A binder approaching a mixed patch of helix and strand faces two chemical demands: it must cover nonpolar surface, and it must compensate charged groups for the water it strips from them. A stress protein from Planctomycetales posed this problem to a nanobody. All structures here were predicted, and every verdict on binding was computed from them rather than measured.

Target sequence: MAVQHMVWIRFKPEVSPERIRDHLDNLRSVRDRVPGVVELVIGENFTDRADGYTHGMIVTFNDRASLESYLPHPEHVKAAGPLRDDAQLMAMDIEH

Starting nanobody: QVQLVESGGGLVQAGGSLRLSCAASRRTLYIYETAWFRQAPGKEREFVAKIKSYDDSTTYGDSVKGRFTISRDKGKNTVYLQMDSLKPEDTAVYYCAADAWDIRGGYLDEYDYWGQGTQVTVSS

Folding the sequences together gives this model.
């Protein structure tokens, strides 16, 4: 069953637009560096229903095992760690 | 259930050393940051040290800087606190706490998981 890993991102007020762009580019690069990622999309929220979260990311995997391998993967951690320093994150995972 | 389990506490003479360990009960727990706190009777909880998993960067409280060292074992998901040059003032219950990747970082001063604590007693 496919897995959708959904992340809501709310950057802290002091984080510059340039640094935000750097985070987004770094996260996009994870797609090519981590085995098992089927698709990765990330973008700016364009509605006002997200309780102040400004960006969203969806990562698609073939199964739960691929998600479990992705989370501790060094290339993911290199991107997610600095992101966690600069943003509030919320995540949800579903199967379909 | 995920639990943090501290070990290594005990009674030690002033000037001595102890090494505390903090292990997660579930090996698949993805840790962003682990911290040690301490609380003596009648006092507020005091930050001791923290370590980030993604770059092993560390931060220490002023009262322990130079005497305590936090480290981690990447293979075991275990964090250590090496306590050297212990003083009677270091007597407290020591708690480990952790934030994980799979938990919302909604509260800046609050960690997702806490251990039950281990007693450290330093006699003069």
């Amino acid at each position: 069953m496919a897995v959708q890993h959904m992340v809501w991102i709310r950057f802290k007020p002091e984080v510059s637009p340039e640094r935000i762009r750097d985070h987004l580019d770094n996260l996009r690069s994870v797609r090519d560096r981590v085995p098992g990622v089927v698709e990765l999309v990330i973008g700016e929220n364009f509605t006002d229903r997200a309780d102040g979260y400004t960006h969203g990311m969806i990562v698609t995997f073939n199964d739960r095992a691929s998600l479990e391998s992705y989370l501790p993967h060094p290339e993911h951690v290199k991107a997610a760690g600095p992101l966690r320093d600069d943003a509030q994150l919320m995540a949800m995972d579903i199967e379909h | 259930q995920v639990q943090l389990v501290e070990s290594g506490g005990g009674l030690v003479q002033a000037g001595g050393s102890l090494r505390l360990s903090c292990a997660a009960s579930r090996r698949t727990l993805y840790i962003y940051e682990t911290a040690w706190f301490r609380q003596a009777p009648g006092k507020e909880r005091e930050f001791v040290a923290k370590i980030k998993s993604y770059d092993d960067s560390t931060t220490y409280g002023d009262s322990v800087k130079g005497r305590f060292t936090i480290s981690r074992d990447k293979g075991k998901n275990t964090v250590y606190l090496q306590m050297d040059s212990l003083k009677p003032e270091d007597t407290a219950v020591y708690y480990c706490a952790a934030d994980a990747w799979d938990i919302r970082g909604g509260y800046l001063d609050e960690y997702d998981y806490w251990g039950q604590g281990t007693q450290v007693t330093v006699s003069s």

Residues were numbered sequentially along each chain, without an antibody scheme. At the start, Tyr32 in the nanobody's CDR1 loop and Lys52 and Tyr54 in CDR2 converged on target Asp85, while Asp99, Ala100 and Trp101 in CDR3 met target Arg84. A script chose the swaps, and each variant was built from and compared with the reference, the best design up to that point.

The first variant combined p.Asp56Gly in CDR2 with p.Asp102Phe in CDR3. Neither aspartate had kept a lasting contact with the target. Predicted affinity rose, and both swaps entered the reference. The nanobody shifted its pose, and Phe102 settled against target His5, Val7, Leu89, Met90 and Ala91, while Gly56 found no partner. Covering this largely nonpolar strand surface with a ring was the likely benefit, although the swaps were not tested separately.

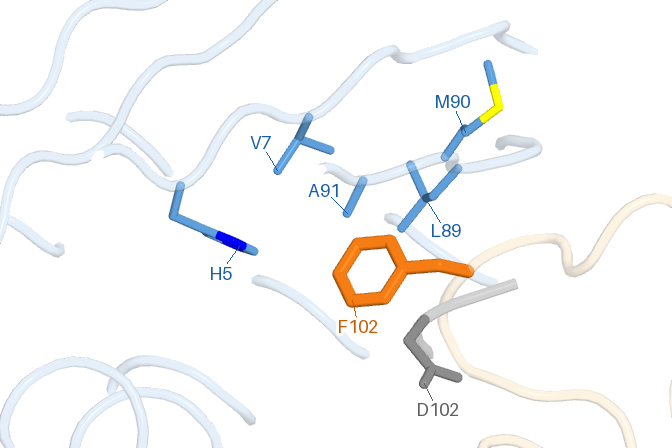
The p.Asp102Phe swap, with the old side chain in gray, the new in orange, and target His5, Val7, Leu89, Met90 and Ala91 in blue. These views use one predicted model apiece and draw its polar contacts as dashes; the discussion ignores those that don't recur across predictions.

Next, p.Tyr32Thr was paired with p.Trp101Tyr. Tyr32 had leaned on target Arg84 and hydrogen-bonded to Asp85; Trp101 had covered target Ala80, Gly81 and Arg84, with a backbone hydrogen bond to the arginine. The variant ranked far lower and was discarded. No reliable bound arrangement emerged, so either side chain, or both, could have been responsible.

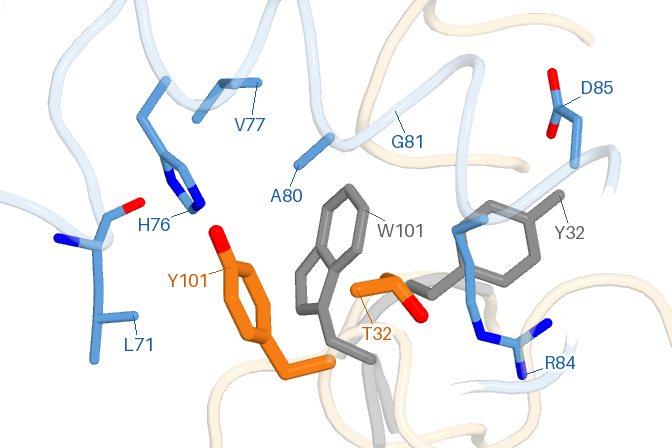
The p.Tyr32Thr and p.Trp101Tyr swaps, laid onto the earlier pose near target Ala80, Gly81, Arg84 and Asp85.

On its own, p.Trp101Tyr replaced the indole lying over target Ala80, Gly81 and Arg84 with a phenol. It was predicted to boost binding and was carried forward. Tyr101 kept those contacts and the backbone hydrogen bond, while binder Tyr30 gained contact with target His76, and binder Phe102 with target His5. The smaller ring may have let the loops seat more closely. This result also pointed to p.Tyr32Thr as the damaging part of the previous pair.

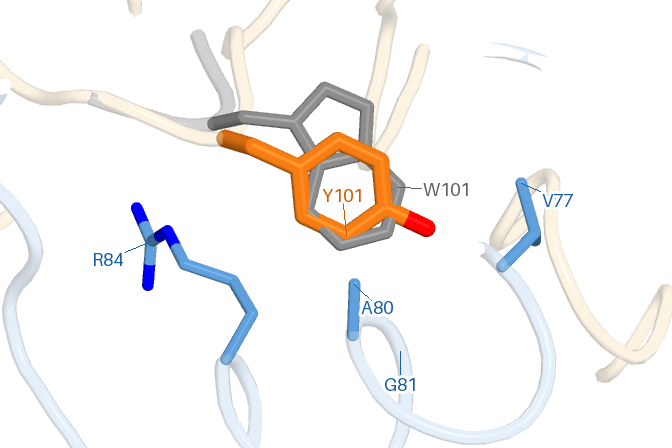
The p.Trp101Tyr swap beside target Val77, Ala80, Gly81 and Arg84.

In CDR2, p.Lys52Ser replaced the lysine that formed a salt bridge with target Asp85. Predicted affinity fell sharply, and the reference stood. The nanobody could no longer be placed with confidence, probably because serine offered neither the reach nor the positive charge to pair with the carboxylate.

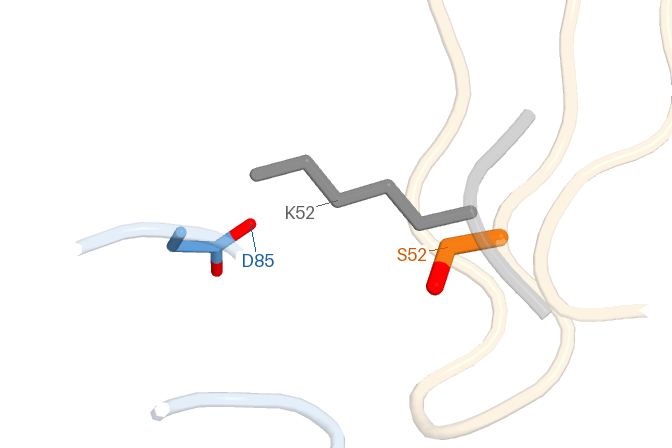
The p.Lys52Ser swap and target Asp85.

Another variant joined p.Lys52Tyr, at the same salt bridge, to p.Ala100Gln, where the alanine now only grazed target Arg84. Predicted affinity was much lower, and neither swap was kept. The model gave no dependable pose. Loss of the lysine's charge was a plausible cause, but an effect of the glutamine could not be excluded.

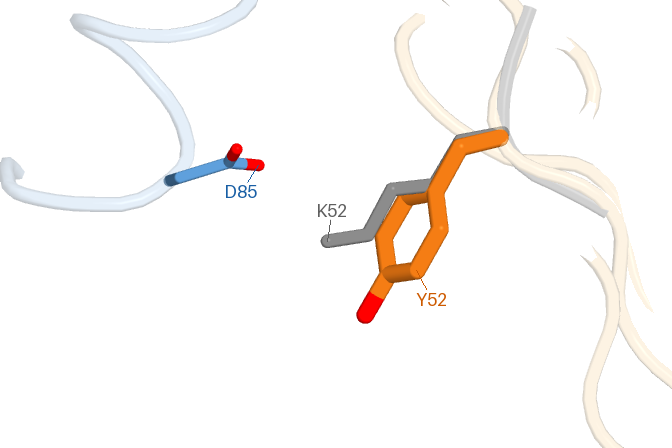
The p.Lys52Tyr swap from the paired variant, laid onto the earlier pose beside target Asp85.

With p.Ala100Ile, a branched hydrocarbon replaced the small side chain at the fringe of target Arg84. The ranking was essentially unchanged, and alanine stayed. Ile100 likewise only brushed the arginine, and binder Tyr30 lost its contact with target His76. The added bulk apparently found nothing useful to cover.

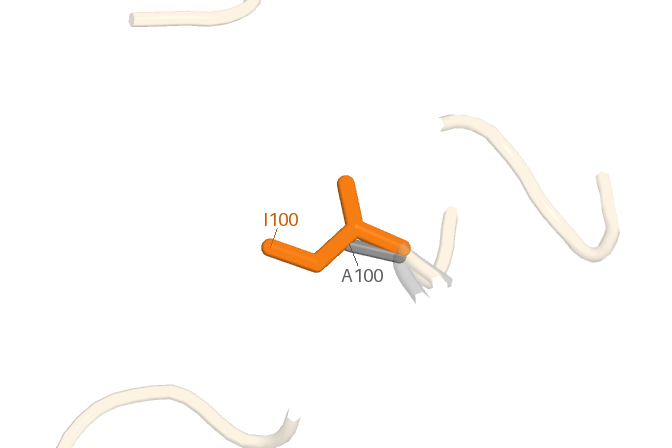
The p.Ala100Ile swap, with no target residue near enough to draw.

The pair p.Tyr32Asp and p.Phe102Asp put carboxylates in place of two rings, the first engaged with target Arg84 and Asp85, the second with the target strands around Val7 and Leu89. Together they were predicted to diminish binding greatly and were dropped. No credible complex was obtained. Repulsion from target Asp85 and the cost of burying a charge on nonpolar surface were both reasonable explanations, which this variant could not distinguish.

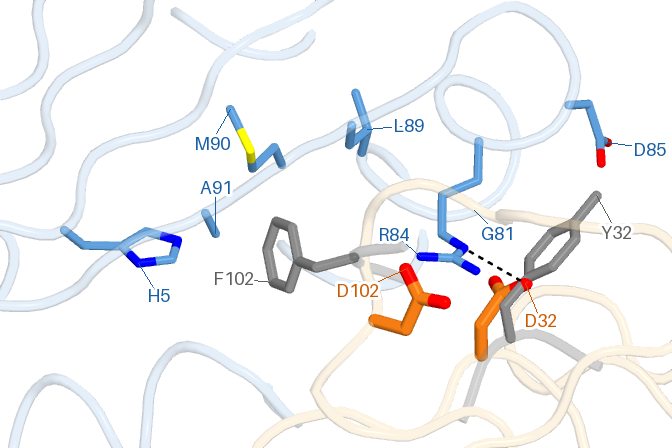
The p.Tyr32Asp and p.Phe102Asp swaps, with target His5, Arg84, Asp85, Leu89, Met90 and Ala91.

Then p.Lys52Tyr was tried singly, at the lysine paired with target Asp85. This variant ranked far below the reference and had no trustworthy pose. The tyrosine was thus enough to cause a large loss without p.Ala100Gln. Since a small and a large hydroxyl-bearing residue had fared alike, the missing ingredient was probably the positive charge.

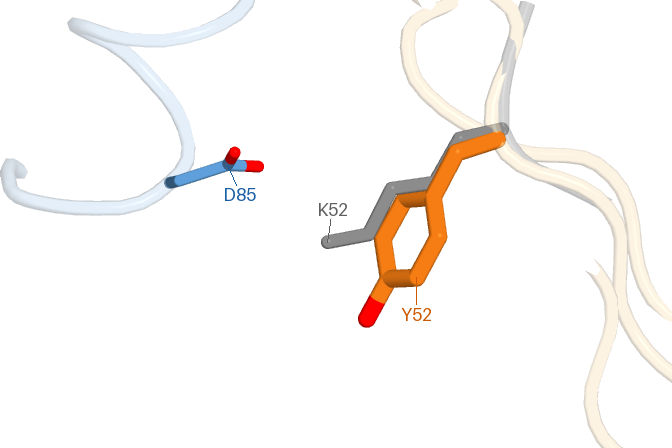
The single p.Lys52Tyr swap, laid onto the earlier pose beside target Asp85.

Nearby, p.Tyr54Glu exchanged a ring that had rested on target Gly81, Pro82 and Asp85 and hydrogen-bonded to that aspartate. Predicted affinity fell steeply, so tyrosine remained. The binding mode became uncertain. Glutamate presumably lacked both the flat face and the hydrogen-bond donor that suited this helix, and its charge may also have repelled target Asp85.

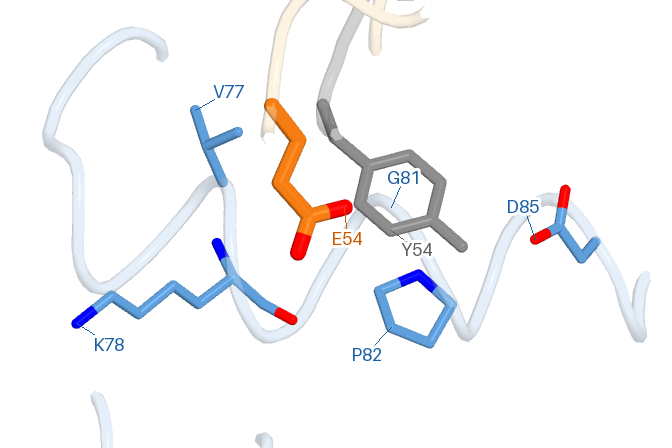
The p.Tyr54Glu swap beside target Val77, Lys78, Gly81, Pro82 and Asp85.

Within CDR3, p.Asp99Tyr came with p.Gly106Leu. Asp99 had formed a salt bridge with target Arg84, whereas Gly106 had merely skimmed target Tyr53 and Gln88. Predicted affinity was lower, and the pair was set aside. Tyr99 made only glancing contact with the arginine, and Leu106 had no persistent partner. The lost ion pair seemed the likelier cause, though replacing a flexible glycine might also have strained the loop.

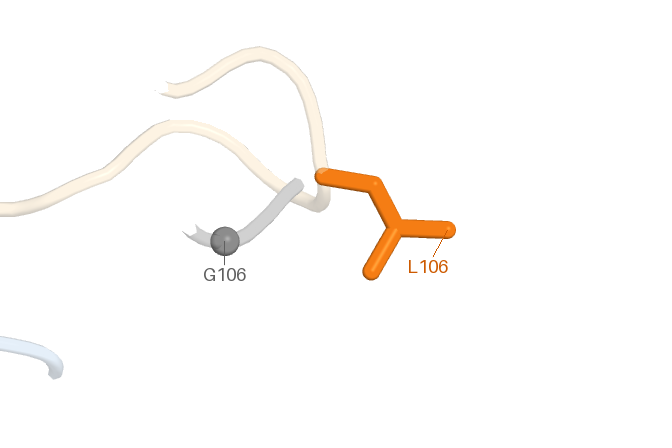
The p.Gly106Leu swap, with the old binder laid onto the new pose and no target residue near enough to draw.

The swap p.Tyr54Asn put a neutral amide where the phenol had met target Gly81, Pro82 and Asp85. It ranked much lower, leaving the reference in place, and again no convincing pose was found. Because asparagine carried no charge, repulsion alone could not explain the losses at this position; the absent ring and shorter reach offered a common reason.

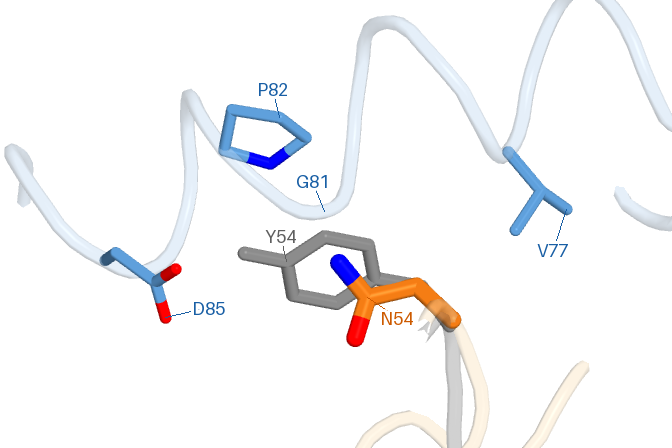
The p.Tyr54Asn swap facing target Val77, Gly81, Pro82 and Asp85.

Two aromatic residues entered CDR3 through p.Ile103Phe and p.Gly106Tyr. Ile103 had lain against target Gln88 and shared a backbone-to-backbone hydrogen bond with Leu89, while Gly106 had scarcely reached target Tyr53 and Gln88. Predicted affinity held about level, and neither swap was adopted. Phe103 kept the isoleucine's contacts and added target Met90, but Tyr106 engaged nothing consistently, and binder Tyr30 slipped off target His76. Small gains and losses may have cancelled.

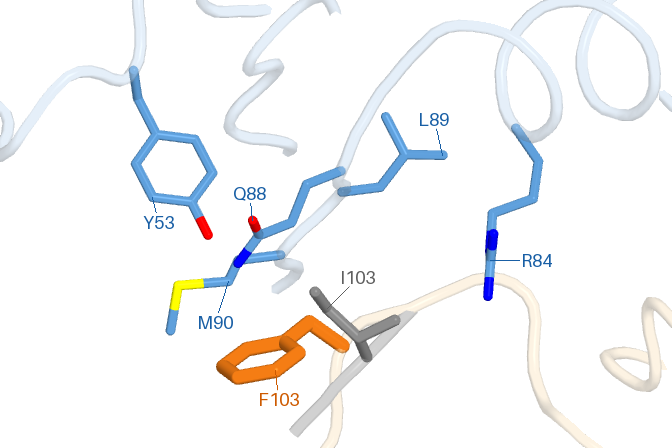
The p.Ile103Phe swap among target Tyr53, Arg84, Gln88, Leu89 and Met90.

At the same position, p.Ile103Lys introduced a charge where isoleucine had touched target Gln88 and bonded to the main chain of Leu89. Predicted affinity was higher, and this variant became the reference. Lys103 preserved both interactions, although it lay near the like charge of target Arg84. Elsewhere, binder Tyr30 gained a hydrogen bond to the backbone of target Leu71, and binder Ala100 made a backbone hydrogen bond to target Arg84. The lysine's own contacts did not explain the gain, which may have come from a subtle reseating of the loops.

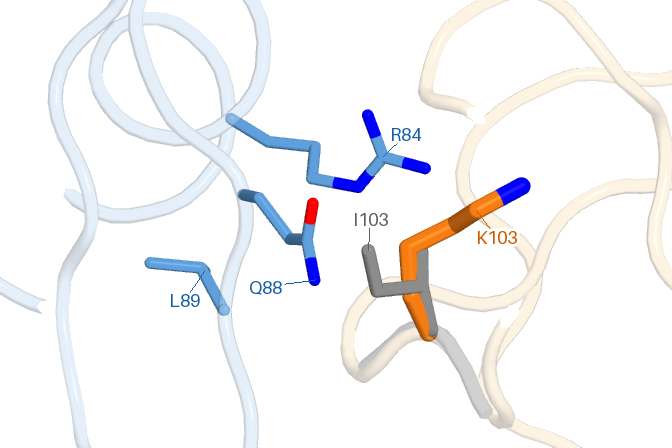
The p.Ile103Lys swap beside target Arg84, Gln88 and Leu89.

In CDR1, p.Tyr32His changed the ring that lay against target Arg84 and Asp85 and hydrogen-bonded to the latter. The swap was predicted to diminish binding and was not retained. His32 kept the hydrogen bond and the arginine contact but no longer pressed against the aspartate. Binder Tyr30 lost its bond to target Leu71, and binder Tyr101 traded target Gly81 for contact with Leu89 and a hydrogen bond to the backbone of Ala80. Tyrosine's size therefore seemed to matter along with its hydrogen bonding.

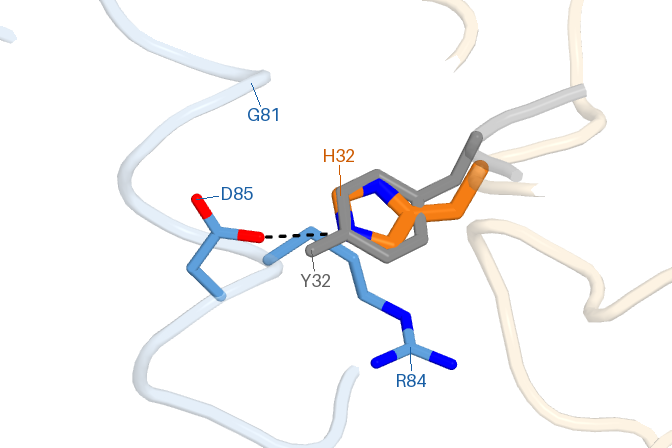
The p.Tyr32His swap with target Gly81, Arg84 and Asp85.

Toward the end of CDR3, p.Asp112Tyr altered a residue with no regular partner on the target. The variant ranked about level with the reference, which was kept. Tyr112 also stayed clear of the interface, which probably explained why so large a chemical change mattered so little.

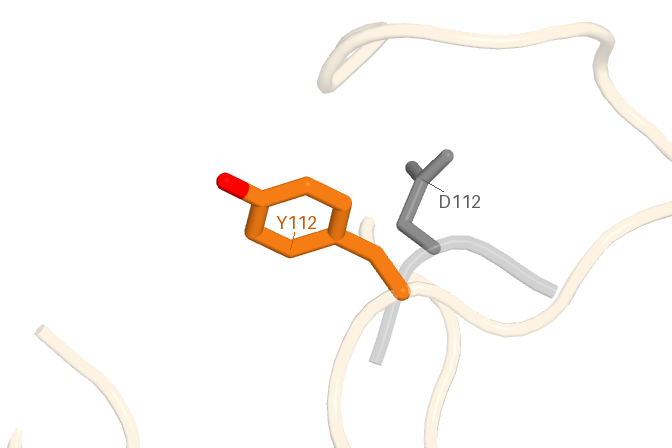
The p.Asp112Tyr swap, with no target residue within drawing range.

With p.Tyr54Val, a compact hydrophobic group took the place of the ring spanning target Gly81, Pro82 and Asp85. Predicted affinity was far lower, and the swap was rejected. Val54 only brushed target Val77 and Gly81, the hydrogen bond was gone, and binder Tyr32 stopped packing against target Asp85. Nonpolar character alone appeared insufficient.

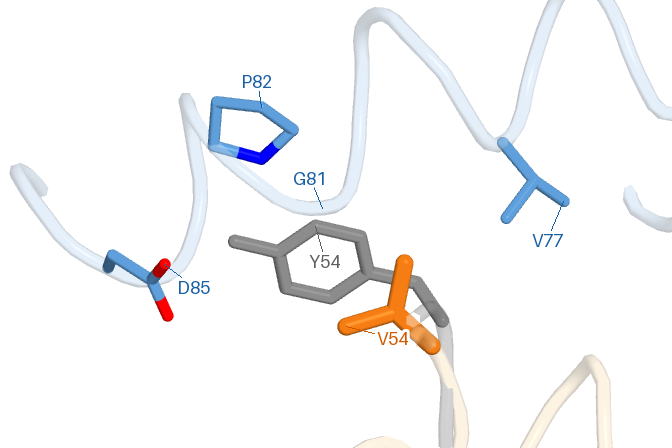
The p.Tyr54Val swap near target Val77, Gly81, Pro82 and Asp85.

The swap p.Tyr54Thr put a hydroxyl on a short branch where tyrosine had covered target Gly81 and Pro82 and bonded to Asp85. The variant ranked far lower and was not kept. Thr54 rested only on target Gly81. Binder Tyr30 lost its bond to target Leu71, and binder Tyr32 and Tyr101 lost their packing against target Asp85 and Gly81, respectively. Every replacement of binder Tyr54 was consistent with a need for a ring that covered the helix while carrying a donor out to the carboxylate.

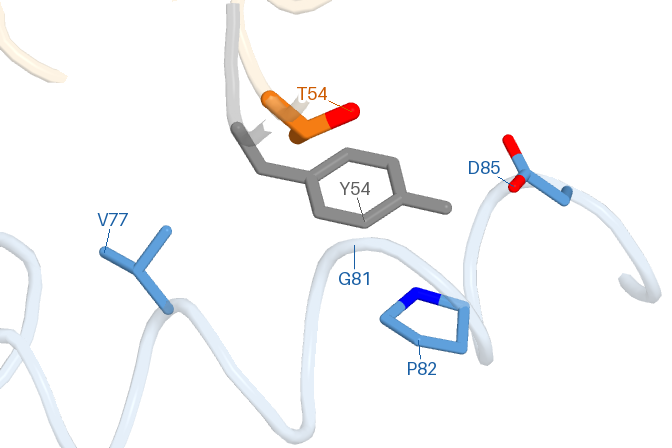
The p.Tyr54Thr swap opposite target Val77, Gly81, Pro82 and Asp85.

The best design overall carried p.Asp56Gly, p.Trp101Tyr, p.Asp102Phe and p.Ile103Lys. It ranked far higher than the starting nanobody, and its interface was predicted with moderate confidence.

Final nanobody: QVQLVESGGGLVQAGGSLRLSCAASRRTLYIYETAWFRQAPGKEREFVAKIKSYDGSTTYGDSVKGRFTISRDKGKNTVYLQMDSLKPEDTAVYYCAADAYFKRGGYLDEYDYWGQGTQVTVSS

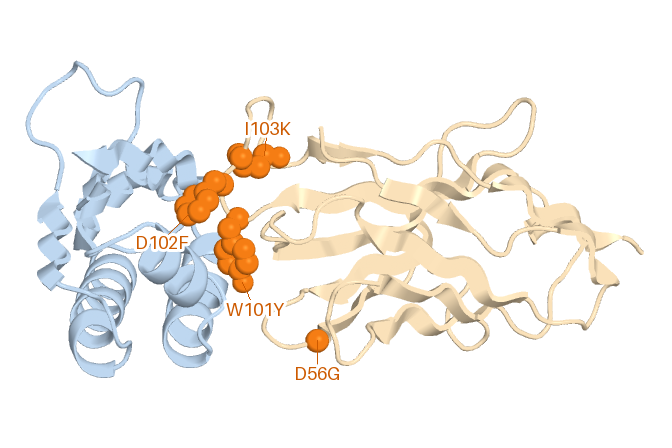
The whole final complex, with the target in pale blue, the binder in pale orange and the side chains that differ from the start as orange spheres.

The predictions favored a binder that met the target's adjacent charges with opposite charges and flanked them with aromatic rings. Target Asp85 was best served by the binder's Lys52 together with Tyr32 and Tyr54, each of which supplied both packing and a hydrogen bond. Target Arg84 paired with binder Asp99, whose value was suggested only by a double swap, and lay under binder position 101, where tyrosine was preferred to tryptophan. Binder Tyr30 extended the interface to target Leu71 and His76 but was never varied.

On the target's strands, the favored designs placed a nonpolar ring at binder position 102 and kept a backbone hydrogen bond from position 103, where lysine ranked best, to target Leu89. Extra bulk at binder positions 100, 106 and 112 brought no evident predicted gain. The changes to avoid in the binder were removing the positive charge at 52, shortening the tyrosines at 32 and 54 and, on the less direct evidence of paired swaps, losing the acid at 99 or placing one at 102.